A glutamate on a strand, with an aspartate just before it in the chain, marks the binding site on the target, a DGC domain protein from Methanosarcinales. The binder is an antibody Fv. None of its variants has been made or assayed, so every structure and every effect on binding is a prediction.

Target sequence: MTDNNCCCSSVVGIFPCSGGSNVGQLANQAAIEMTKNGKGNMMCTVGIGGRIAGLMKSAEGVDEIVAIDGCPLNCAKKTLKNAGIDVNEHVIITELGIKKNKDLDLKQEQVNEVLEKINS

Starting Fv: VH: EVQLLESGGGLVQPGGSLRLSCAASGFTGDLGFMSWVRQAPGKGLEWVSSISGDGGYIYYADSVKGRFTISRDNSKNTLYLQMNSLRAEDTAVYYCARLGLRESDTSDENHVWGQGTTVTVSS VL: QAVLTQPASLSASPGASASLTCTLRSGISVEYKRIYWYQQKPGSPPQYLLRYRSDSKKQQGSGVPSRFSGSKDASANAGILLISGLQSEDEADYYCMILRLGRIVFGGGTKLTVL

Computed backbone of the complex, before any changes:
Amino acid sequence: MTDNNCCCSSVVGIFPCSGGSNVGQLANQAAIEMTKNGKGNMMCTVGIGGRIAGLMKSAEGVDEIVAIDGCPLNCAKKTLKNAGIDVNEHVIITELGIKKNKDLDLKQEQVNEVLEKINS
Amino acid sequence: EVQLLESGGGLVQPGGSLRLSCAASGFTGDLGFMSWVRQAPGKGLEWVSSISGDGGYIYYADSVKGRFTISRDNSKNTLYLQMNSLRAEDTAVYYCARLGLRESDTSDENHVWGQGTTVTVSS
Amino acid sequence: QAVLTQPASLSASPGASASLTCTLRSGISVEYKRIYWYQQKPGSPPQYLLRYRSDSKKQQGSGVPSRFSGSKDASANAGILLISGLQSEDEADYYCMILRLGRIVFGGGTKLTVL
Repeated sequence: MTDNNCCCSSVVGIFPCSGGSNVGQLANQAAIEMTKNGKGNMMCTVGIGGRIAGLMKSAEGVDEIVAIDGCPLNCAKKTLKNAGIDVNEHVIITELGIKKNKDLDLKQEQVNEVLEKINS
Repeated sequence: EVQLLESGGGLVQPGGSLRLSCAASGFTGDLGFMSWVRQAPGKGLEWVSSISGDGGYIYYADSVKGRFTISRDNSKNTLYLQMNSLRAEDTAVYYCARLGLRESDTSDENHVWGQGTTVTVSS
Repeated sequence: QAVLTQPASLSASPGASASLTCTLRSGISVEYKRIYWYQQKPGSPPQYLLRYRSDSKKQQGSGVPSRFSGSKDASANAGILLISGLQSEDEADYYCMILRLGRIVFGGGTKLTVL
């Protein structure tokens, strides 16, 4: 994974909701797995909400902004929009057929299901 | 003034290999994200592969994954496509392109295509 | 189902307008996509025309006449390339394109005939 000191190389910037529900954590885990698999670079949604200059600059350096939200509250998308960052792709985990609950013990088969549906 | 120039095309038998090159000249600054796009005779445009500016992110079309390898040499401003296990359906004109995908890519030099190099895969 | 669908051909008279559609597959919303448009004449590489996300987020190549413009039809989930005041040199193949999860996707192209 390259840093962003000269030739920002990230093509896909992935901004997950990392909320305290199963679907918020699935959004976060999907971003992790996409990064590990070379599909993009997980970035700091909280840092965008805080308008942290270096993190804002990193977001400017990608070609595609992907927001992954757990539920229709759209926290990740709204965070980006409020900071003036247009979203190019928006995923909502509950719209992939996963019911929201408070169980934070993620099942690998659900993570795999989410990844398959995002990439379809 | 700005130019992308492909080379390395030719006639090859099924199962063979070719290496395409794309020499970039006249551009200001780093080239960034670069792509190969092909067009079979009488057919539409088909994206083949892309590579980020430092080579850290590489993407392939499903039709070529495992057979083609994109690479770049930034010291020479040159993009490459190694094509192995060639099939008849790989017959096409291969274009090197700078597609200008970022919101900030508003200059004409961000949207440049080469002339193409022809690959023919035939028994 | 193809990611982007374009009609294979379209005919229009000189001086008229042509509206070229680029329909996104169900499950991919046109709302947030930048739609790129290219023109290709026989024997030549494609040439960039313009891109369109919204009226405030659009860009056109410096040599592209103002009679070319982009828009979207949300109800059809489609990008639109409008060519007004058609001229004979507008006869060409037209491709739409989007970036999706790092992959570049072209439509099948529309052959525009000016009769």

Binder residues carry H: for the heavy chain or L: for the light chain, and target residues have no prefix. Numbering runs sequentially along each chain and follows no antibody scheme. At the start, CDR-L3 lies against that glutamate, Glu64, and CDR-H3 against Asp63. CDR-H2 covers Ser9 to Val11, Lys39 and Gly40, while CDR-L1 and CDR-L2 face Lys77 and Asp86 to Glu89. Each candidate is built on, and compared with, the best design so far, called the reference.

Candidate 1 has serine in place of H:Tyr57, and predicted binding is weaker. The CDR-H2 tyrosine rests against Ser10 and Gly40. Serine instead touches Val11 and hydrogen-bonds to the Ser9 backbone, while nearby H:Tyr59 loses its hydrogen bond to the Lys39 backbone. The new contacts apparently do not repay the loss of a broad ring.

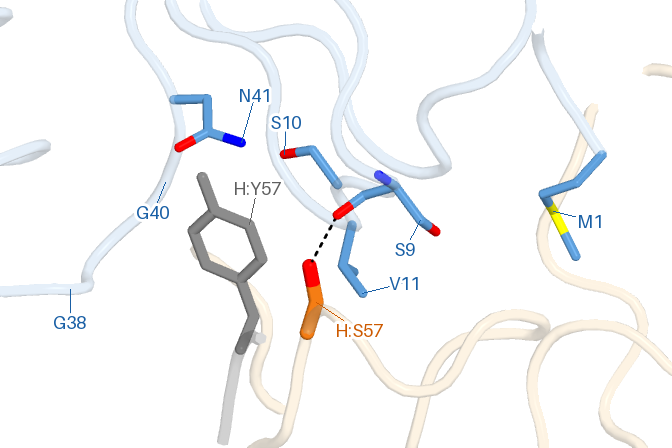
Serine (orange) in place of H:Tyr57 (gray), with target residues including Ser9, Ser10, Val11 and Gly40 in blue. Here and below, any dashes link polar atoms that lie close in one sampled model; the text goes by what most predictions agree on, which may be fewer bonds.

Candidate 2, with alanine in place of L:Leu99, is predicted to improve binding. In CDR-L3, leucine lies against both Asp63 and Glu64, whereas alanine touches only Glu64. Less hydrophobic bulk may suit these carboxylates, which prefer water or polar partners. Framework residue H:Lys65 also no longer sits near the like-charged Lys39. This candidate becomes the reference.

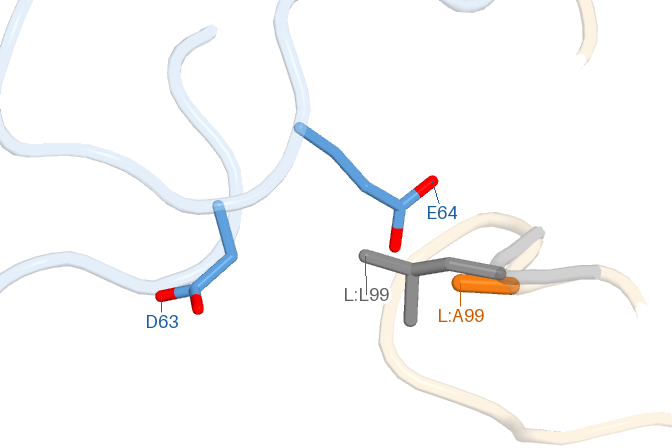
Alanine in place of L:Leu99, beside Asp63 and Glu64.

Candidate 3 puts arginine in place of L:Gly102 and scores far below the reference. This CDR-L3 glycine hydrogen-bonds to Glu64 through its backbone. Arginine might seem a natural partner for glutamate, but the mutant cannot be placed reliably on the target. The loop probably lacks room for the side chain or needs glycine's backbone freedom.

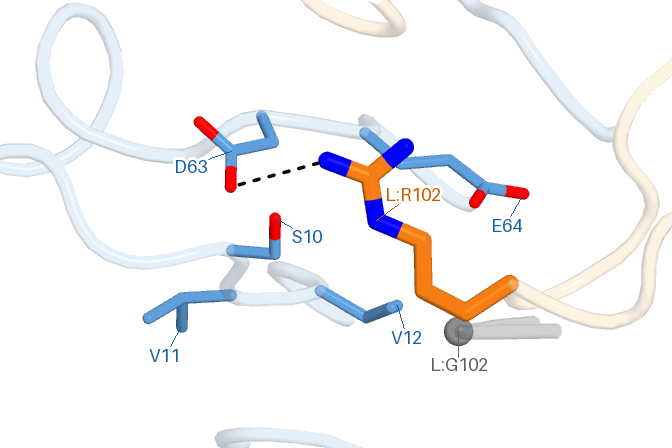
Arginine in place of L:Gly102, with Val11, Val12, Asp63 and Glu64.

In candidate 4, glutamine in place of L:Tyr32 is predicted to be harmless, though no gain. The CDR-L1 tyrosine hydrogen-bonds to Lys77 and lies against it, Val87, Asn88 and His90. Glutamine trades these for a hydrogen bond to the His90 backbone, and L:Leu101 gains contact with Val66. The ring thus seems replaceable despite its broad footprint. The reference stays.

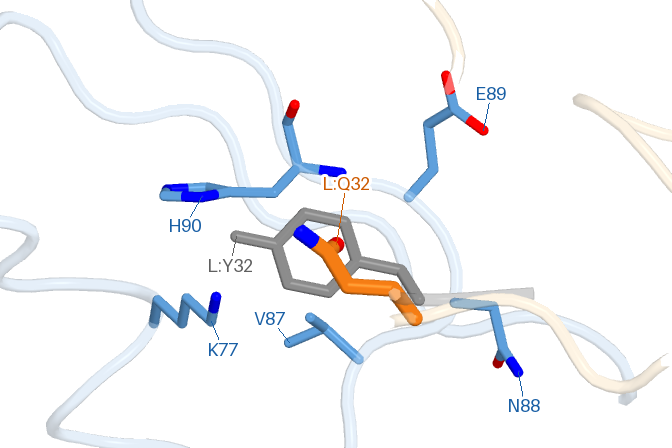
Glutamine in place of L:Tyr32, near Lys77, Asn88 and His90.

Candidate 5 combines asparagine in place of L:Tyr32, leucine in place of L:Arg34 and lysine in place of L:Arg53. It scores about level with the reference and is not kept. Asparagine preserves the hydrogen bond to Lys77, and leucine, like the arginine before it, only grazes the target. In CDR-L2, lysine still bonds to the Val87 backbone but no longer rests on Asp86. Elsewhere L:Leu101 reaches Val66 and L:Ala99 leaves Glu64, so small gains and losses may cancel.

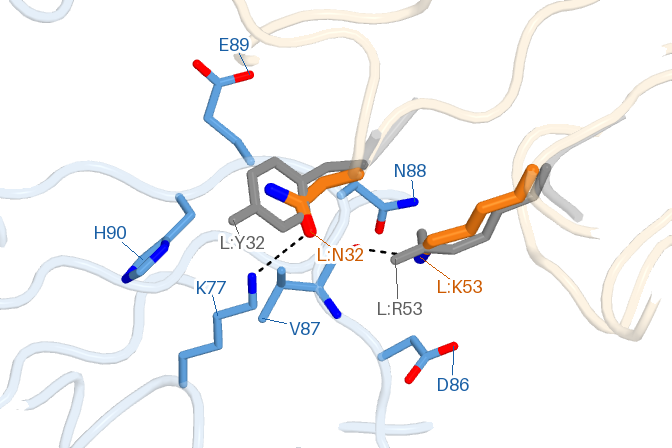
Asparagine in place of L:Tyr32 and lysine in place of L:Arg53, with Lys77 and Asp86 to His90.

Candidate 6 carries glycine in place of H:Ser52, glutamine in place of H:Tyr59 and phenylalanine in place of L:Arg53. It is expected to be a much weaker binder. Glycine gives up only a faint touch on Ser9 and Val11. Glutamine loses the tyrosine's close fit against Val11 and Lys39 and its bond to the Lys39 backbone. Phenylalanine still covers Asp86 but has no donor for the Val87 backbone. These losses plausibly outweigh new light-chain contacts, including a salt bridge from L:Lys33 to Glu64, though no single mutation can be blamed.

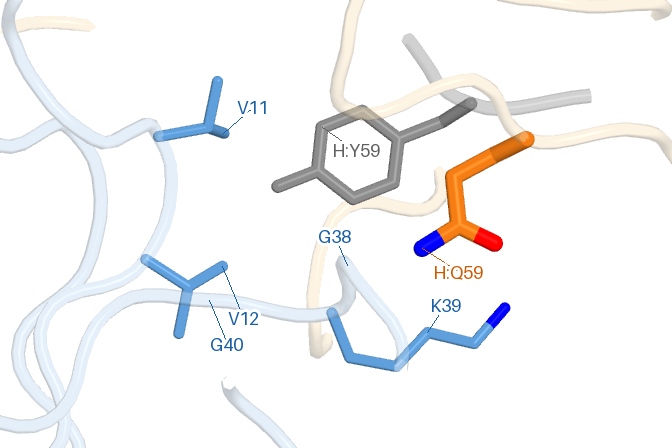
Glutamine in place of H:Tyr59, near Val11, Lys39 and Gly40.

Candidate 7 pairs phenylalanine in place of H:Tyr57 with histidine in place of L:Arg100, and is predicted to impair binding severely. In the reference, the tyrosine covers Ser9, Ser10 and Gly40, while the CDR-L3 arginine forms a salt bridge with Glu89 and bonds to the backbones of Ile118 and Ser120. A shorter, mostly neutral histidine would struggle to do the same. No dependable model of the complex emerges, however, and the missing tyrosine hydroxyl may also matter.

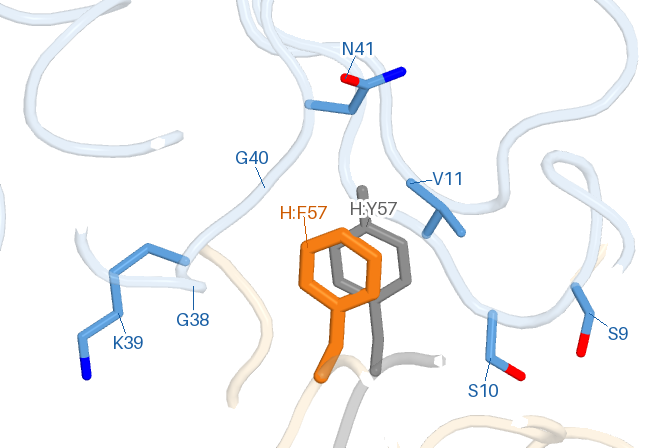
Phenylalanine in place of H:Tyr57, beside Ser9, Ser10 and Gly40.

Candidate 8 puts serine in place of H:Tyr57 again, now alongside L:Ala99, and scores below the reference. This time serine merely brushes Ser9 and Val11, and H:Tyr59 again loses its bond to the Lys39 backbone. The repeat suggests that the tyrosine both covers the target's loops and steadies its neighbor.

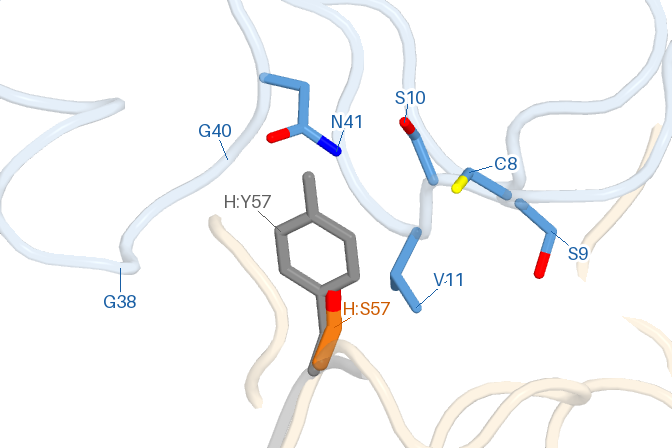
Serine in place of H:Tyr57, with Cys8 to Val11 and Gly40.

Candidate 9 has methionine in place of H:Tyr59, threonine in place of L:Tyr32 and arginine in place of L:Lys57. Predicted binding is far weaker, and the arrangement is too uncertain to show new contacts. Arginine keeps the charge that the CDR-L2 lysine uses to pair with Asp86, and L:Tyr32 has tolerated other polar replacements. Suspicion therefore falls, without proof, on methionine, which cannot reproduce the tyrosine's hydrogen bond to the Lys39 backbone.

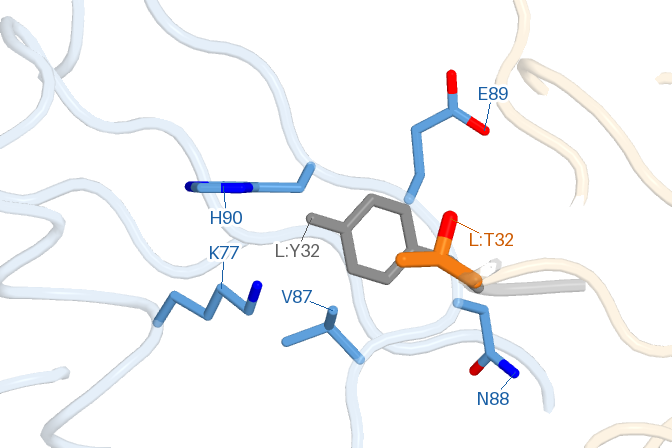
Threonine in place of L:Tyr32, laid onto the reference's pose near Lys77 and Val87 to His90.

In candidate 10, leucine in place of L:Gly102 is predicted to be very harmful. Where glycine offers its backbone to Glu64, leucine leaves the Fv without a convincing binding position. A hydrophobic side chain fares as poorly as a charged one, which points to crowding or backbone shape as the cause.

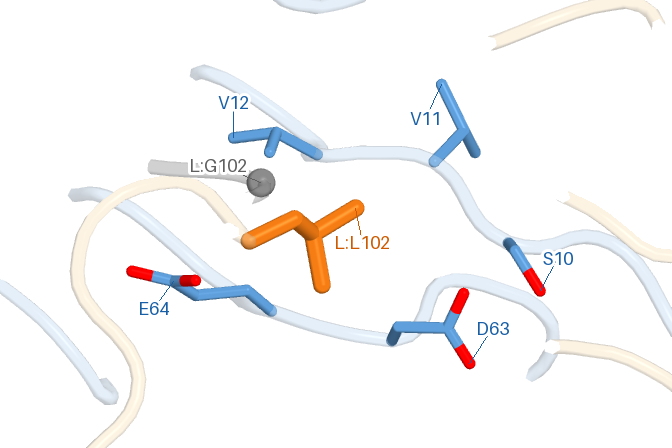
Leucine in place of L:Gly102, near Val11, Val12 and Glu64.

Candidate 11 brings histidine in place of H:Arg102, tryptophan in place of L:Leu101 and arginine in place of L:Gly102. It scores far below the reference. There, the CDR-H3 arginine lies on Gly61 and Asp63, and the leucine touches Ile118 while joining the glycine in backbone bonding to Glu64. The mutant's contacts cannot be read with confidence. Since the glycine mutation causes a large drop alone, little can be learned about the other two.

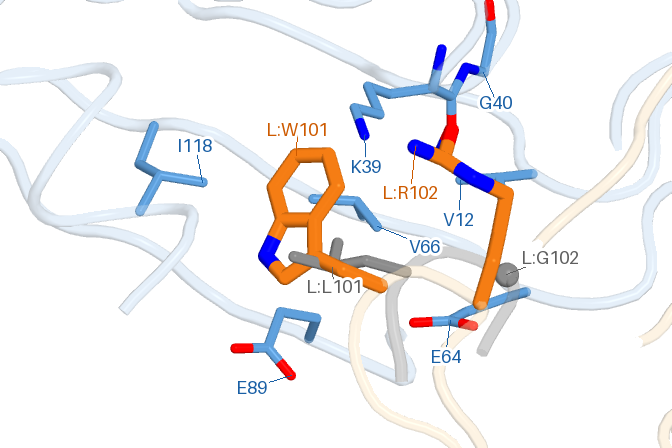
Tryptophan in place of L:Leu101 and arginine in place of L:Gly102, with Glu64, Val66 and Ile118.

Candidate 12, with lysine in place of H:Tyr59 and glycine in place of L:Tyr32, is expected to be a weaker binder. Lysine replaces a snug, hydrogen-bonded ring with a positive charge beside Lys39, and H:Asp54 and H:Tyr57 lose contacts too. Glycine only skims Val87 and Asn88. A new salt bridge from L:Glu31 to Lys77 and a hydrogen bond from L:Arg53 to Asn88 seem insufficient to compensate.

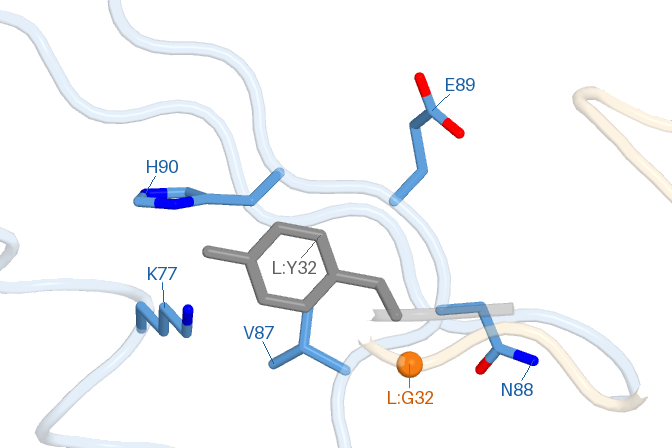
Glycine in place of L:Tyr32, beside Lys77, Val87 and Asn88.

Candidate 13 puts leucine in place of H:Ser52 and lysine in place of L:Gly102, and predicted binding is much weaker. The serine has only glancing contact with Ser9 and Val11, whereas the glycine bonds to Glu64. No trustworthy complex results. This matches the other replacements of that glycine, although added bulk in CDR-H2 could contribute.

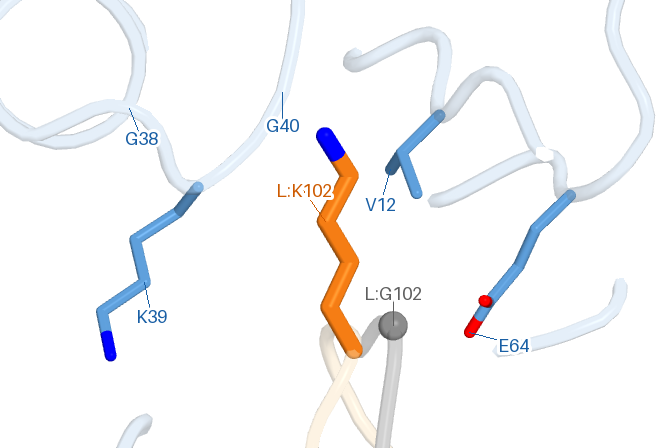
Lysine in place of L:Gly102, with Val12, Lys39 and Glu64.

Candidate 14 combines asparagine in place of H:Asp54, aspartate in place of L:Tyr32 and tyrosine in place of L:Arg53. It scores above the reference. In CDR-H2, contact shifts from Ser9 to Cys8. The new aspartate exchanges the ring's broad contact for a salt bridge with Lys77. The new tyrosine both covers Asp86 and bonds to the Val87 backbone, whereas phenylalanine and lysine each did only part of that job. L:Lys33 and L:Lys57 also settle against Asn88 and Asp86, respectively. Charge pairing is a plausible source of the gain, but its share is not isolated. All three mutations join the reference.

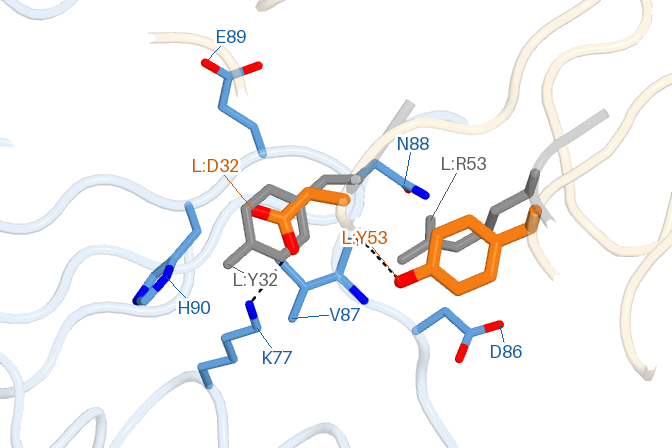
Aspartate in place of L:Tyr32 and tyrosine in place of L:Arg53, near Lys77, Asp86 and Val87.

Candidate 15 has lysine in place of L:Leu101 and histidine in place of L:Gly102, and is predicted to impair binding greatly. Both original residues present their backbones to Glu64, and the leucine nestles against Val66, Glu89 and Ile118. The mutant has no well-defined position on the target. A charge on that partly hydrophobic patch may be costly, but losing the glycine could be explanation enough.

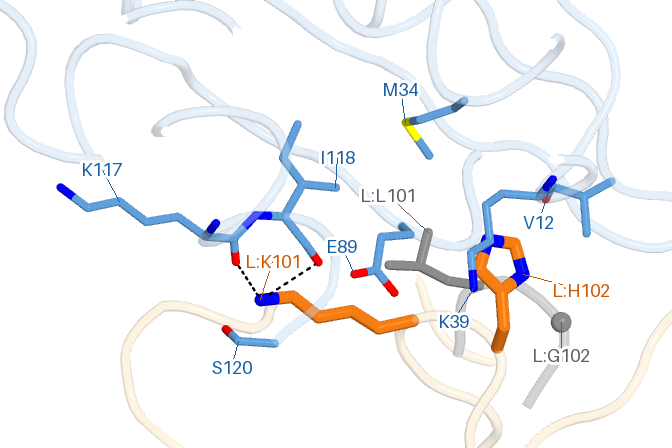
Lysine in place of L:Leu101 and histidine in place of L:Gly102, with Val12, Lys39, Glu89 and Ile118.

Candidate 16 pairs arginine in place of H:Phe33 with glutamate in place of L:Arg103, and the combination is predicted to be helpful. The CDR-H1 phenylalanine rests on Val11 and Asp63, whereas arginine forms a salt bridge with Asp63. In CDR-L3, glutamate lightly touches Lys39 and Glu64, where arginine had no consistent contact. Elsewhere, L:Arg34 bonds to the Asp63 backbone, the L:Arg100 backbone bonds to Glu64, and L:Asp32 meets Asn88. The like-charge approaches of H:Lys65 to Lys39 and H:Asp105 to Asp63 disappear. Better charge matching probably explains the result, though neither mutation is tested alone. Both are kept.

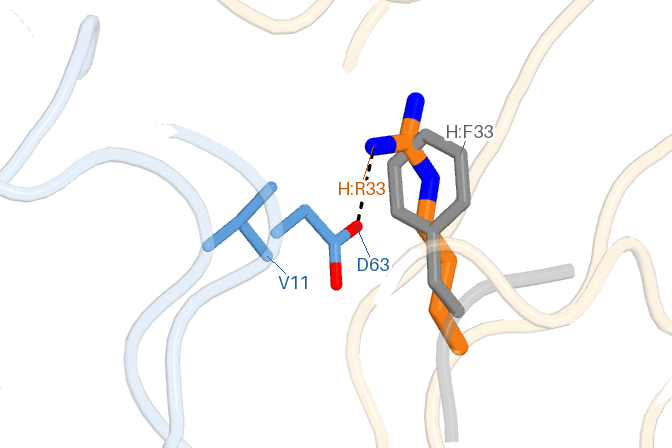
Arginine in place of H:Phe33, beside Val11 and Asp63.

Candidate 16 is the best design overall and is expected to be a far stronger binder than the start, with a confidently modelled interface. It carries H:Arg33, H:Asn54, L:Asp32, L:Tyr53, L:Ala99 and L:Glu103.

Final Fv: VH: EVQLLESGGGLVQPGGSLRLSCAASGFTGDLGRMSWVRQAPGKGLEWVSSISGNGGYIYYADSVKGRFTISRDNSKNTLYLQMNSLRAEDTAVYYCARLGLRESDTSDENHVWGQGTTVTVSS VL: QAVLTQPASLSASPGASASLTCTLRSGISVEDKRIYWYQQKPGSPPQYLLRYYSDSKKQQGSGVPSRFSGSKDASANAGILLISGLQSEDEADYYCMIARLGEIVFGGGTKLTVL

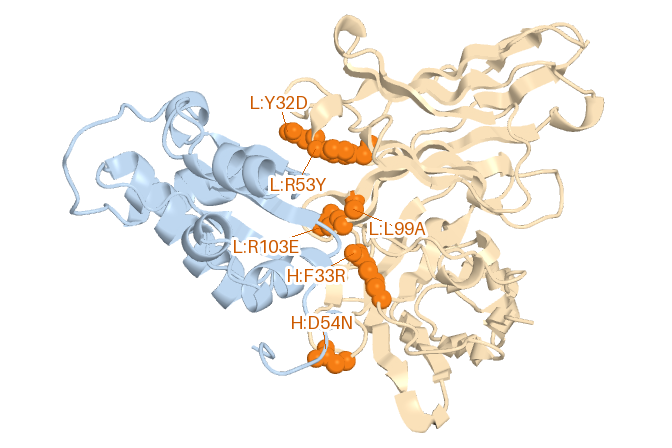
The whole final complex, with the target in pale blue, the binder in pale orange and the side chains that differ from the start as orange spheres.

Against this target, the predictions favor meeting Glu64 with the backbone of L:Arg100, L:Leu101 and L:Gly102, next to a small side chain such as L:Ala99. The best model sets the leucine on Val66 and Ile118 and surrounds this core with opposite charges: H:Arg33 for Asp63, L:Asp32 for Lys77, L:Lys57 for Asp86, and L:Lys33 and L:Arg100 for Glu89. None of these pairings is tested in isolation. On the target's loops, the predictions favor tyrosines, with H:Tyr57 over Ser9, Ser10 and Gly40 and H:Tyr59 bonded to the Lys39 backbone. They also suggest a residue like L:Tyr53 that can both cover Asp86 and donate a hydrogen bond to Val87. They argue against trading the CDR-H2 tyrosines for small or flexible side chains, against a positive charge in place of H:Tyr59 and, most consistently, against any bulky replacement of L:Gly102.